# A nanobody against an archaeal ParB/Sulfiredoxin domain

The surface covered by this nanobody combined a helical face with neighboring loops, and it offered aromatic, aliphatic and charged side chains. It belonged to a ParB/Sulfiredoxin domain-containing protein from Archaea.

Target sequence: MWGDESVSLVPVEWLKAHEEVRVRGRDKLLEMTKKWGGFTKPLIVDKKTGSLLDGHHRHSVACLLNLNSVPAICVDYFSDESIIVETWPNSELEEISKKDVVDMSMSGELYPPKTSRHIFSYDIPPIFISLDALR

Starting nanobody: QVQLVESGGGLVQAGGSLRLSCAASGRTSGIDLMGWFRQAPGKEREFVAVVVVISGKTDYAHSVKGRFTISRDNAKNTVYLQMNSLKPEDTAVYYCAVKFLPGSDDFIDYWGQGTQVTVSS

Here is the predicted structure of the unmutated complex.
């Protein structure tokens, strides 16, 4: 069960994306993040590798704002059988594994937007972590 | 979809107090955050205070910590801002805001029309 206590601050430099962001969505999120003055939803990352599982747009916003850290829930991606990864309909890939996600995140390459989707057994908690706390 | 009505603004002497209210009506299911923001003439809108609905946790802009208190009445979907030890630099239009977080990257916010607070020296 995820709650506020599941969220920790992790270094932006540790995070490894595997998927491109959509520029329009990233720019809208940047605007709203500045308006609220903080992050309202944690990222989800693999605790062993720093591979992003959810929150590519929030990660991109953190980079644009030159933040040092982001709020995240760190999971044991390979050990947690309740976490499922699938392809989106119409993605170029027919299937995708957890290993494929991590390998891509380590490669310096990125999948196109809407390639992978992660299904979690817990709801992502709403939070508020100020930008000042993330500098 | 959701309507926000602020009240409680007005003119007050420095050192005085005001209590702002914001009532949310209409589609109120799924509100995750309720907050207060302010905008002084010629300046950008700035964050003042927020409450996370599910956890009840609050946060404040540094400039108002210790002077302002945000609270919430769950039964009425109403958020309050108690403003004590008011200073002339607190003069602004104060806006109520709510945030919905439906889905992983989707979010929707709504803003009230604002209530004027004027602090005279």
């Amino acid at each position: 069960m995820w709650g506020d206590e599941s969220v920790s601050l992790v270094p932006v430099e540790w995070l490894k994306a595997h998927e491109e962001v959509r520029v329009r969505g990233r720019d809208k999120l940047l605007e709203m993040t500045k308006k609220w003055g903080g992050f309202t939803k944690p990222l989800i990352v693999d605790k062993k590798t720093g591979s992003l599982l959810d929150g590519h747009h929030r990660h991109s916003v953190a980079c644009l704002l030159n933040l040092n850290s982001v709020p995240a829930i760190c999971v044991d991606y390979f050990s947690d059988e309740s976490i499922i990864v699938e392809t989106w309909p119409n993605s170029e890939l027919e299937e995708i594994s957890k290993k494929d996600v991590v390998d891509m995140s380590m490669s310096g390459e990125l999948y196109p937007p809407k390639t992978s989707r992660h299904i979690f057994s817990y709801d992502i908690p709403p939070i508020f972590i100020s930008l000042d706390a993330l500098r | 979809q959701v309507q926000l009505v602020e009240s409680g603004g007005g003119l007050v002497q420095a050192g005085g107090s005001l209590r702002l209210s914001c009532a949310a009506s209409g589609r109120t299911s799924g509100i995750d955050l309720m907050g207060w923001f302010r905008q002084a003439p010629g300046k950008e809108r700035e964050f003042v205070a927020v409450v996370v609905v599910i956890s009840g946790k609050t946060d404040y802009a540094h400039s108002v910590k210790g002077r302002f208190t945000i609270s919430r009445d769950n039964a009425k979907n109403t958020v309050y801002l108690q403003m004590n030890s008011l200073k002339p630099e607190d003069t602004a239009v104060y806006y109520c805001a709510v945030k919905f977080l439906p889905g992983s990257d989707d979010f929707i916010d709504y803003w009230g029309q604002g209530t004027q607070v004027t602090v005279s020296s």

All structures and outcomes here came from computed predictions, not from measurements. Numbering is sequential along each chain and follows no antibody scheme. Each candidate was made from the best design so far and compared with it, and only improvements were carried forward.

## The hydrophobic patch from target Trp36 to Pro126

Next to the starting design, the Lys99→Gly candidate was predicted to bind far worse. In CDR3, the binder's third complementarity-determining region, Lys99 had rested against target Trp36 and Thr40. The glycine variant could not be placed reliably on the target, so its contacts were unknown. Removing the side chain probably left a gap and made the loop more flexible.

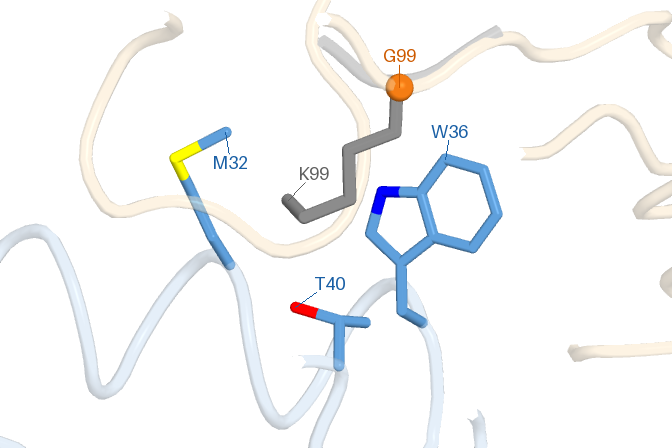
Lys99→Gly laid onto the earlier pose near target Met32, Trp36 and Thr40, with the old residue gray, the new one orange and the target blue. In every panel, a dashed line is a polar contact in that particular model; the discussion ignores those that don't recur across predictions.

For this binder, Val52→His + Ile108→Ala hindered predicted binding. In CDR2, His52 kept valine's contacts with target Pro126 and Ile127, while Ala108 in CDR3 grazed target Met32. Binder Asp105 gained a hydrogen bond to target His57, but binder Asp32 and Ile54 left target Pro126, and binder Ser55 lost its hydrogen bond to target Asp4. The larger histidine may have displaced its neighbors, although neither substitution was tested alone.

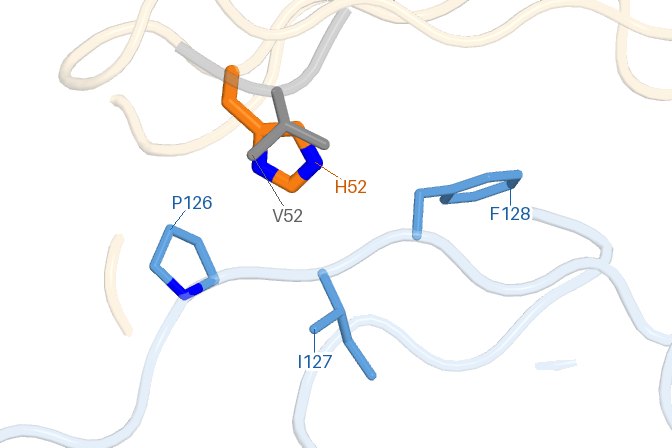
Val52→His beside target Pro126, Ile127 and Phe128.

The computed consequence of Ile54→Asp was a large gain in complex formation, and the substitution was kept. This CDR2 isoleucine had touched target Pro126, whereas the aspartate had no steady partner. The new contacts arose in CDR3: Lys99 reached target Met32, and Ser104 hydrogen-bonded to the target's own Asp54 and Arg58. A side chain at ease in water may have let the binder settle differently.

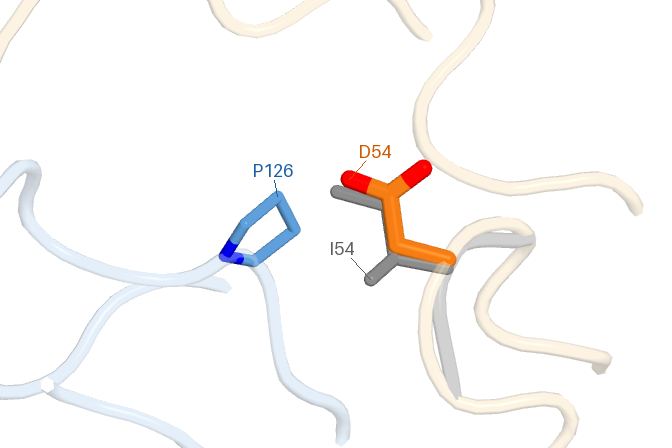
Binder Ile54→Asp beside target Pro126.

The binder bearing Leu101→Arg was predicted to engage the target far less tightly than the best design so far. Leu101 in CDR3 had nestled among target Thr40, Lys41 and Pro126, but arginine made no lasting contact. Hydrogen bonds from binder Gly103 to target Lys41, and from binder Ser104 to target Asp54 and Arg58, also disappeared. A long cation probably suited this site poorly, with target Lys41 and Arg58 nearby.

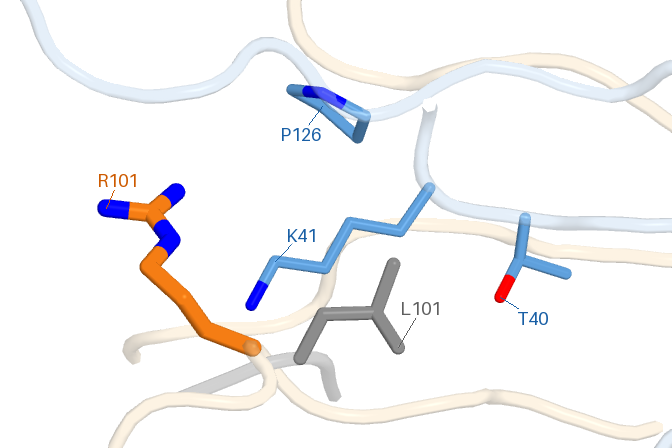
Leu101→Arg with target Thr40, Lys41 and Pro126.

## Charged side chains across the three binder loops

Next to the best design so far, the Lys57→His + Asp59→Leu candidate bound far worse in the model. In CDR2, Lys57 had formed a salt bridge with target Asp4, and Asp59 had lain against target Phe128. No dependable arrangement of the new complex emerged. Histidine, being mostly neutral, would be expected to give up the salt bridge, but either substitution could have been responsible.

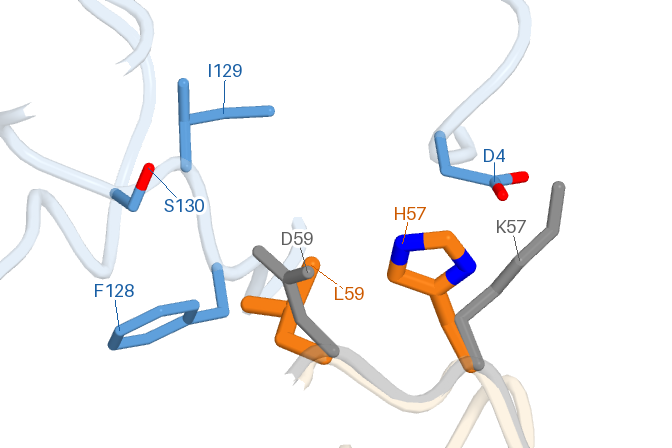
Lys57→His + Asp59→Leu laid onto the earlier pose near target Asp4 and Phe128.

Asp32→Glu, in CDR1, greatly hindered predicted binding. Glutamate touched target Pro126 as aspartate had, yet binder Leu101 lost its packing against target Thr40, Lys41 and Pro126. The charge was unchanged, which suggested that one extra methylene group was enough to dislodge part of a neighboring loop.

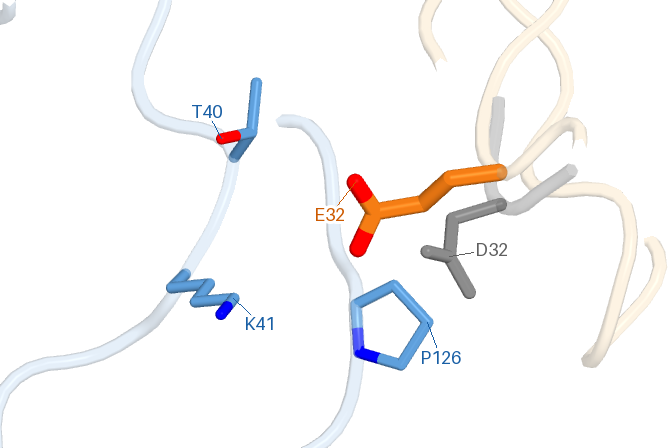
Asp32→Glu with target Thr40, Lys41 and Pro126.

For Asp105→Asn, the computed result was a large loss in complex formation. Asp105 in CDR3 had packed against and hydrogen-bonded to target His57 while forming a salt bridge with target Arg58. Asparagine kept none of these contacts. Because the two side chains are nearly the same size, the negative charge was probably what mattered.

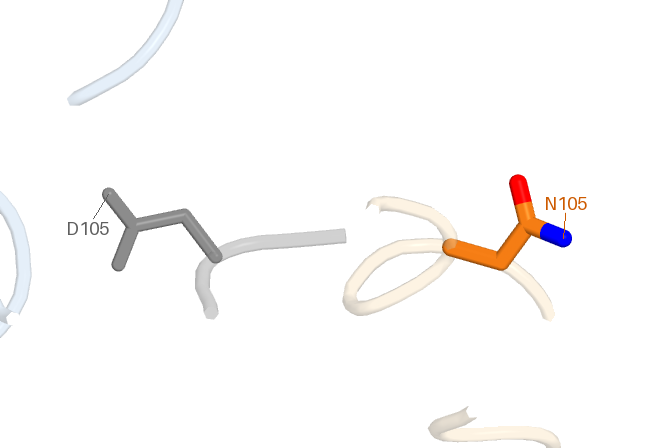
Asp105→Asn with the old binder laid onto the new pose and no target residue close enough to draw.

The binder bearing Lys99→Leu + Ser104→Arg was predicted to engage the target more tightly, and both substitutions were carried forward alongside Ile54→Asp. Leu99 kept lysine's contacts with target Met32, Trp36 and Thr40 without bringing a charge to that largely nonpolar patch. Where serine had hydrogen-bonded to target Asp54 and Arg58, Arg104 formed a salt bridge with the former and retained a backbone hydrogen bond to the latter. It also lay against target Phe120 and Ile124 and hydrogen-bonded to the backbone of target His118. Either change could have helped, and their contributions were not separated.

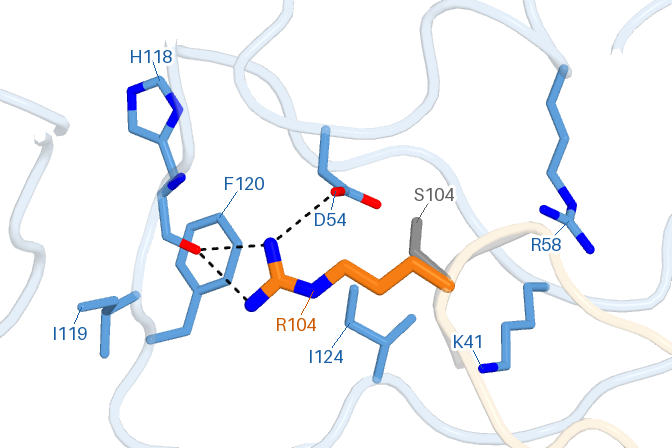
Ser104→Arg among target Asp54, Arg58, His118, Phe120 and Ile124.

## Around target Trp36, Thr40 and Phe128

Compared with this new best design, the Val50→Phe candidate was predicted to bind far worse. Both side chains at this CDR2 position contacted target Trp36 and Phe128. With the ring present, however, binder Val52 and Asp59 lost target Phe128, and binder Leu99 lost target Met32. The added bulk seemed to hold the surfaces apart.

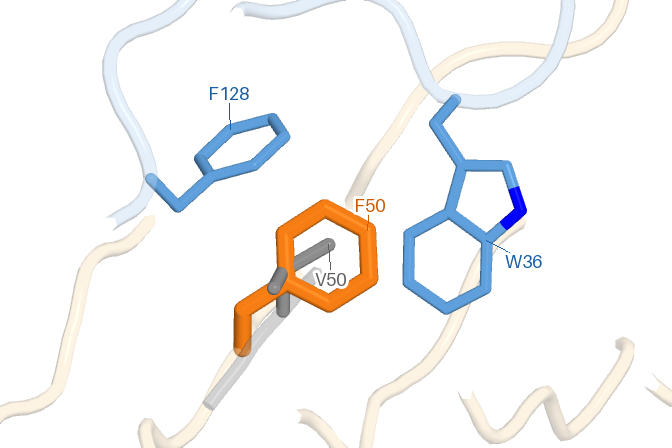
Val50→Phe with target Trp36 and Phe128.

Gly35→Ile, in CDR1, hindered binding in the model. Glycine had only brushed target Trp36, whereas isoleucine reached target Phe128. Some contacts appeared elsewhere, including binder Phe107 against target Trp36, but binder Leu33 and Val50 lost that tryptophan and binder Val52 lost target Pro126. The space left by glycine apparently allowed its neighbors to fit.

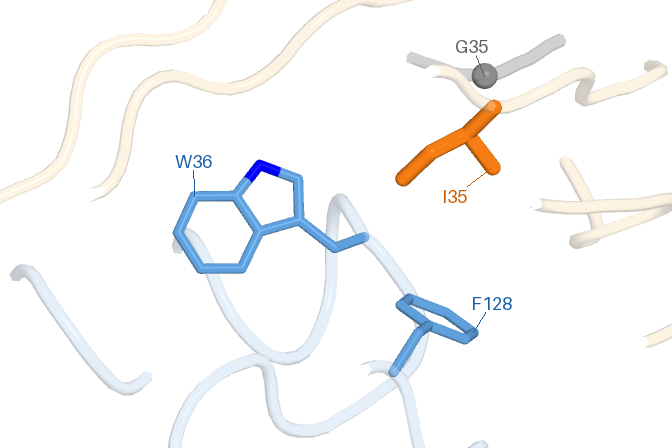
Gly35→Ile with target Trp36 and Phe128.

Leu99→Ile + Leu101→Asp brought a large predicted loss in complex formation. Ile99 held target Met32 and Trp36 but no longer reached Thr40. Asp101 gave up target Pro126 while forming hydrogen bonds to target Thr40 and Lys41 and a salt bridge with target Arg58. Binder Arg104 also came away from target Phe120 and Ile124. The new polar bonds may not have repaid the lost packing, though the two substitutions' effects could not be told apart.

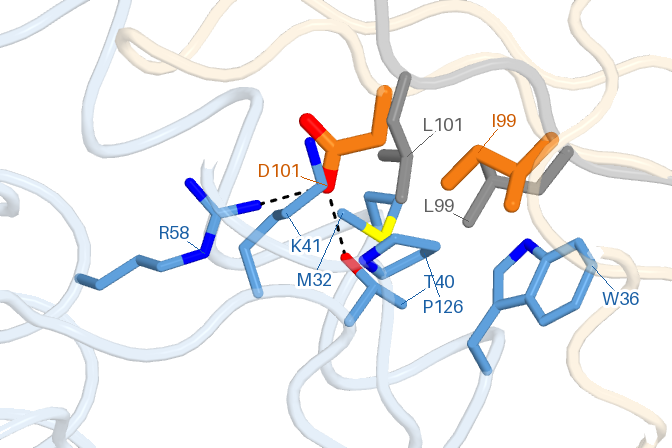
Leu99→Ile + Leu101→Asp with target Met32, Trp36, Thr40, Lys41, Arg58 and Pro126.

## The target helix and the CDR2 flank

The binder bearing Asp59→Asn + Phe107→Tyr was expected to engage the target about as tightly as the best design so far, and it was not kept. Asn59 stayed against target Phe128 and added a hydrogen bond to its backbone. In CDR3, Tyr107 retained target Lys28 and Met32, lost Leu29 and hydrogen-bonded to the Lys28 backbone. Other losses may have offset the new bonds: binder Val52 left target Phe128, and the salt bridge from binder Lys57 to target Asp4 broke.

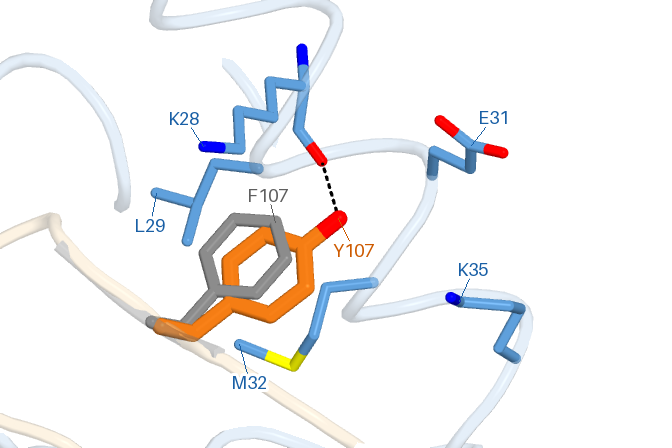
Phe107→Tyr beside target Lys28, Leu29 and Met32.

Next to the best design so far, the Ala97→Trp + Phe107→Leu candidate was computed to bind far worse. Trp97, at the base of CDR3, still touched target Trp36, and Leu107 shifted from target Lys28, Leu29 and Met32 to Met32 and Trp36. Binder Arg104 gained a backbone hydrogen bond to target Lys41, but binder Leu33 and Val50 lost target Trp36, and Leu33 also lost target Phe128. Crowding by the new tryptophan was a plausible cause, as was removal of the ring at position 107.

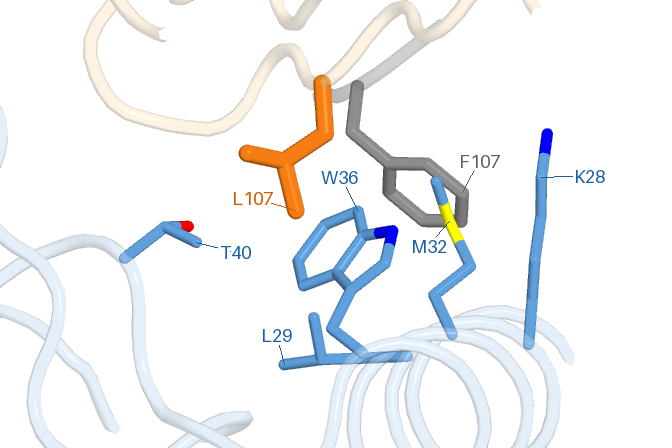
Phe107→Leu with target Lys28, Leu29, Met32 and Trp36.

Val50→Ile was roughly neutral for predicted binding, so valine stayed. Isoleucine made the same contacts with target Trp36 and Phe128 and disturbed no others. Taken with the phenylalanine result, this suggested room for one more carbon but not for an aromatic ring.

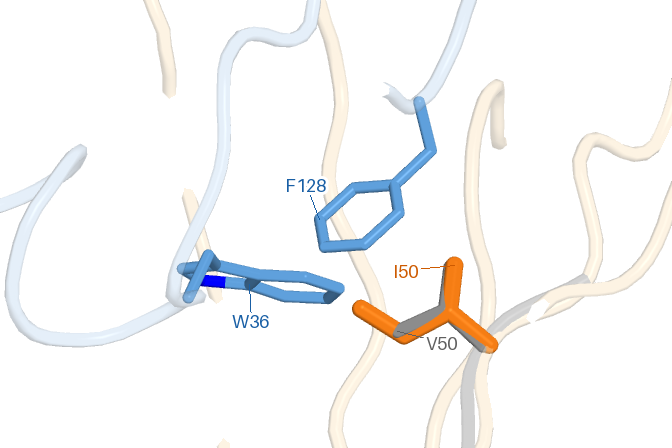
Val50→Ile with target Trp36 and Phe128.

Ser55→Asn made no appreciable difference to computed complex formation and was set aside. By this stage Ser55 in CDR2 had no steady partner. Asparagine only skimmed target Asp4, and binder Val52 lost target Phe128 at little apparent cost.

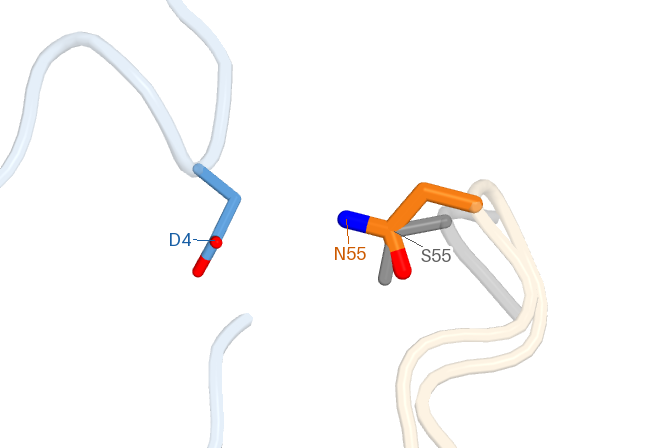
Ser55→Asn near target Asp4.

The binder bearing Leu33→Pro + Asp109→His was predicted to engage the target far less tightly. In CDR1, Pro33 kept target Trp36 and Thr40 but lost Phe128. In CDR3, His109 preserved the hydrogen bond to target Trp36 and lay against Met32 and Lys35, but lacked aspartate's salt bridge to that lysine. Despite some new contacts elsewhere, binder Phe47, Val52 and Leu101 parted from target Phe128, Pro126 and Thr40, respectively. Proline's backbone constraint, the missing charge or both may have been responsible.

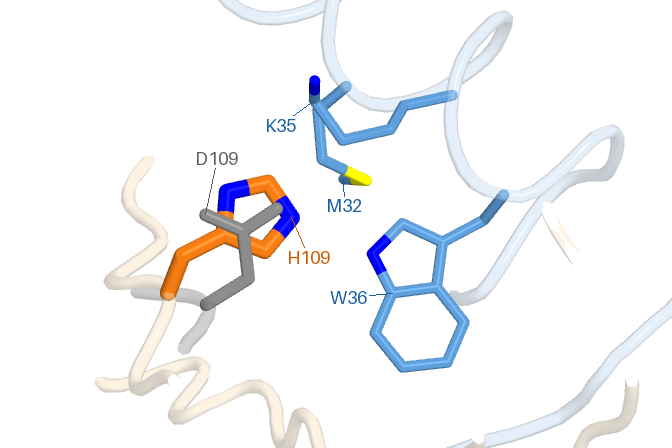
Asp109→His with target Met32, Lys35 and Trp36.

For this binder, Ser55→His was about neutral in the model and was not adopted. Unlike serine, histidine rested against target Asp4, while binder Val52 again lost target Phe128. The two changes may have balanced, or neither may have mattered much.

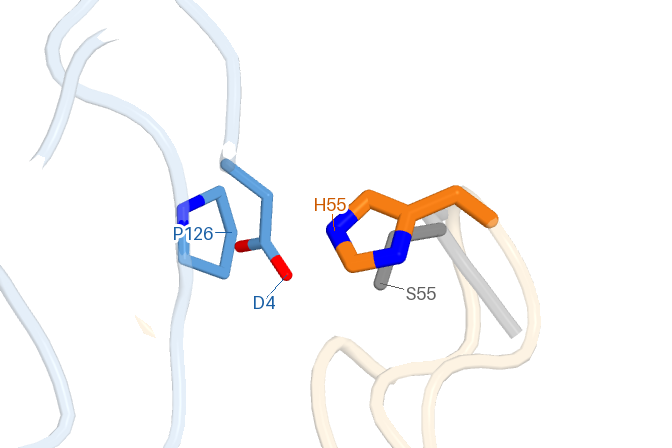
Ser55→His near target Asp4 and Pro126.

Ser55→Thr left predicted complex formation essentially unchanged, and serine was retained. Threonine made only glancing contact with target Asp4. Like asparagine and histidine, it suggested that position 55 lay at a tolerant edge of the interface.

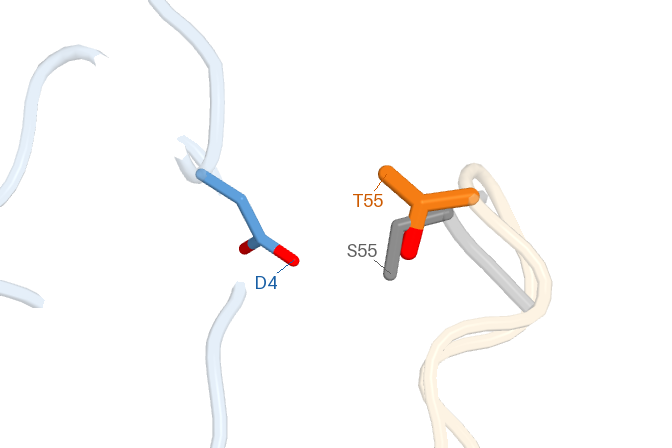
Ser55→Thr near target Asp4.

## The interface as a whole

The best design overall carried Ile54→Asp + Lys99→Leu + Ser104→Arg. It was predicted to bind far better than the starting nanobody, and its interface was modelled with confidence.

Final nanobody: QVQLVESGGGLVQAGGSLRLSCAASGRTSGIDLMGWFRQAPGKEREFVAVVVVDSGKTDYAHSVKGRFTISRDNAKNTVYLQMNSLKPEDTAVYYCAVLFLPGRDDFIDYWGQGTQVTVSS

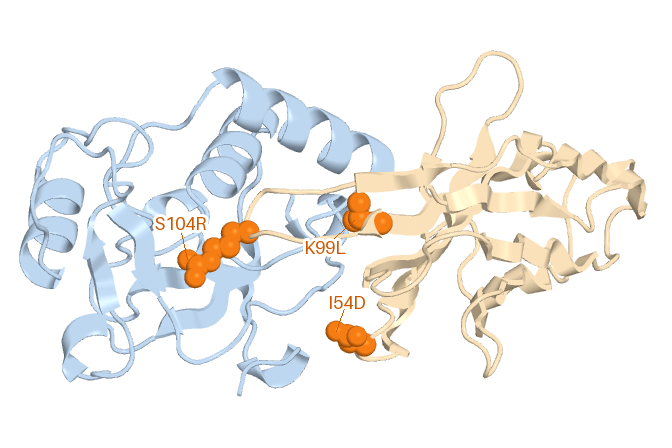
The final complex, with the target pale blue, the binder pale orange and the side chains that differ from the start as orange spheres.

The predictions favored a closely fitted nonpolar center over target Met32, Trp36, Thr40, Pro126 and Phe128. The binder supplied it with leucines at 33, 99 and 101, valine or isoleucine at 50 and valine at 52, supported by framework Phe37, Phe47 and Trp111. Small residues at 35 and 97 appeared to leave room for this packing, and an aromatic ring at 107 covered the target helix.

Around that center, the predictions favored complementary charges: binder Asp105 with target Arg58, binder Arg104 with target Asp54, binder Asp109 with target Lys35, and binder Lys57 with target Asp4. Only the first pair was probed by a single substitution. In the binder, aspartate was also preferred to isoleucine at 54 and to glutamate at 32, while position 55 accepted several polar side chains.

The changes to avoid, by these predictions, were removing the side chain at 99, placing a charge at 101, neutralizing 105 and adding substantial bulk at 35 or 50. New contacts tended to count for little when they came at the expense of packing that was already in place.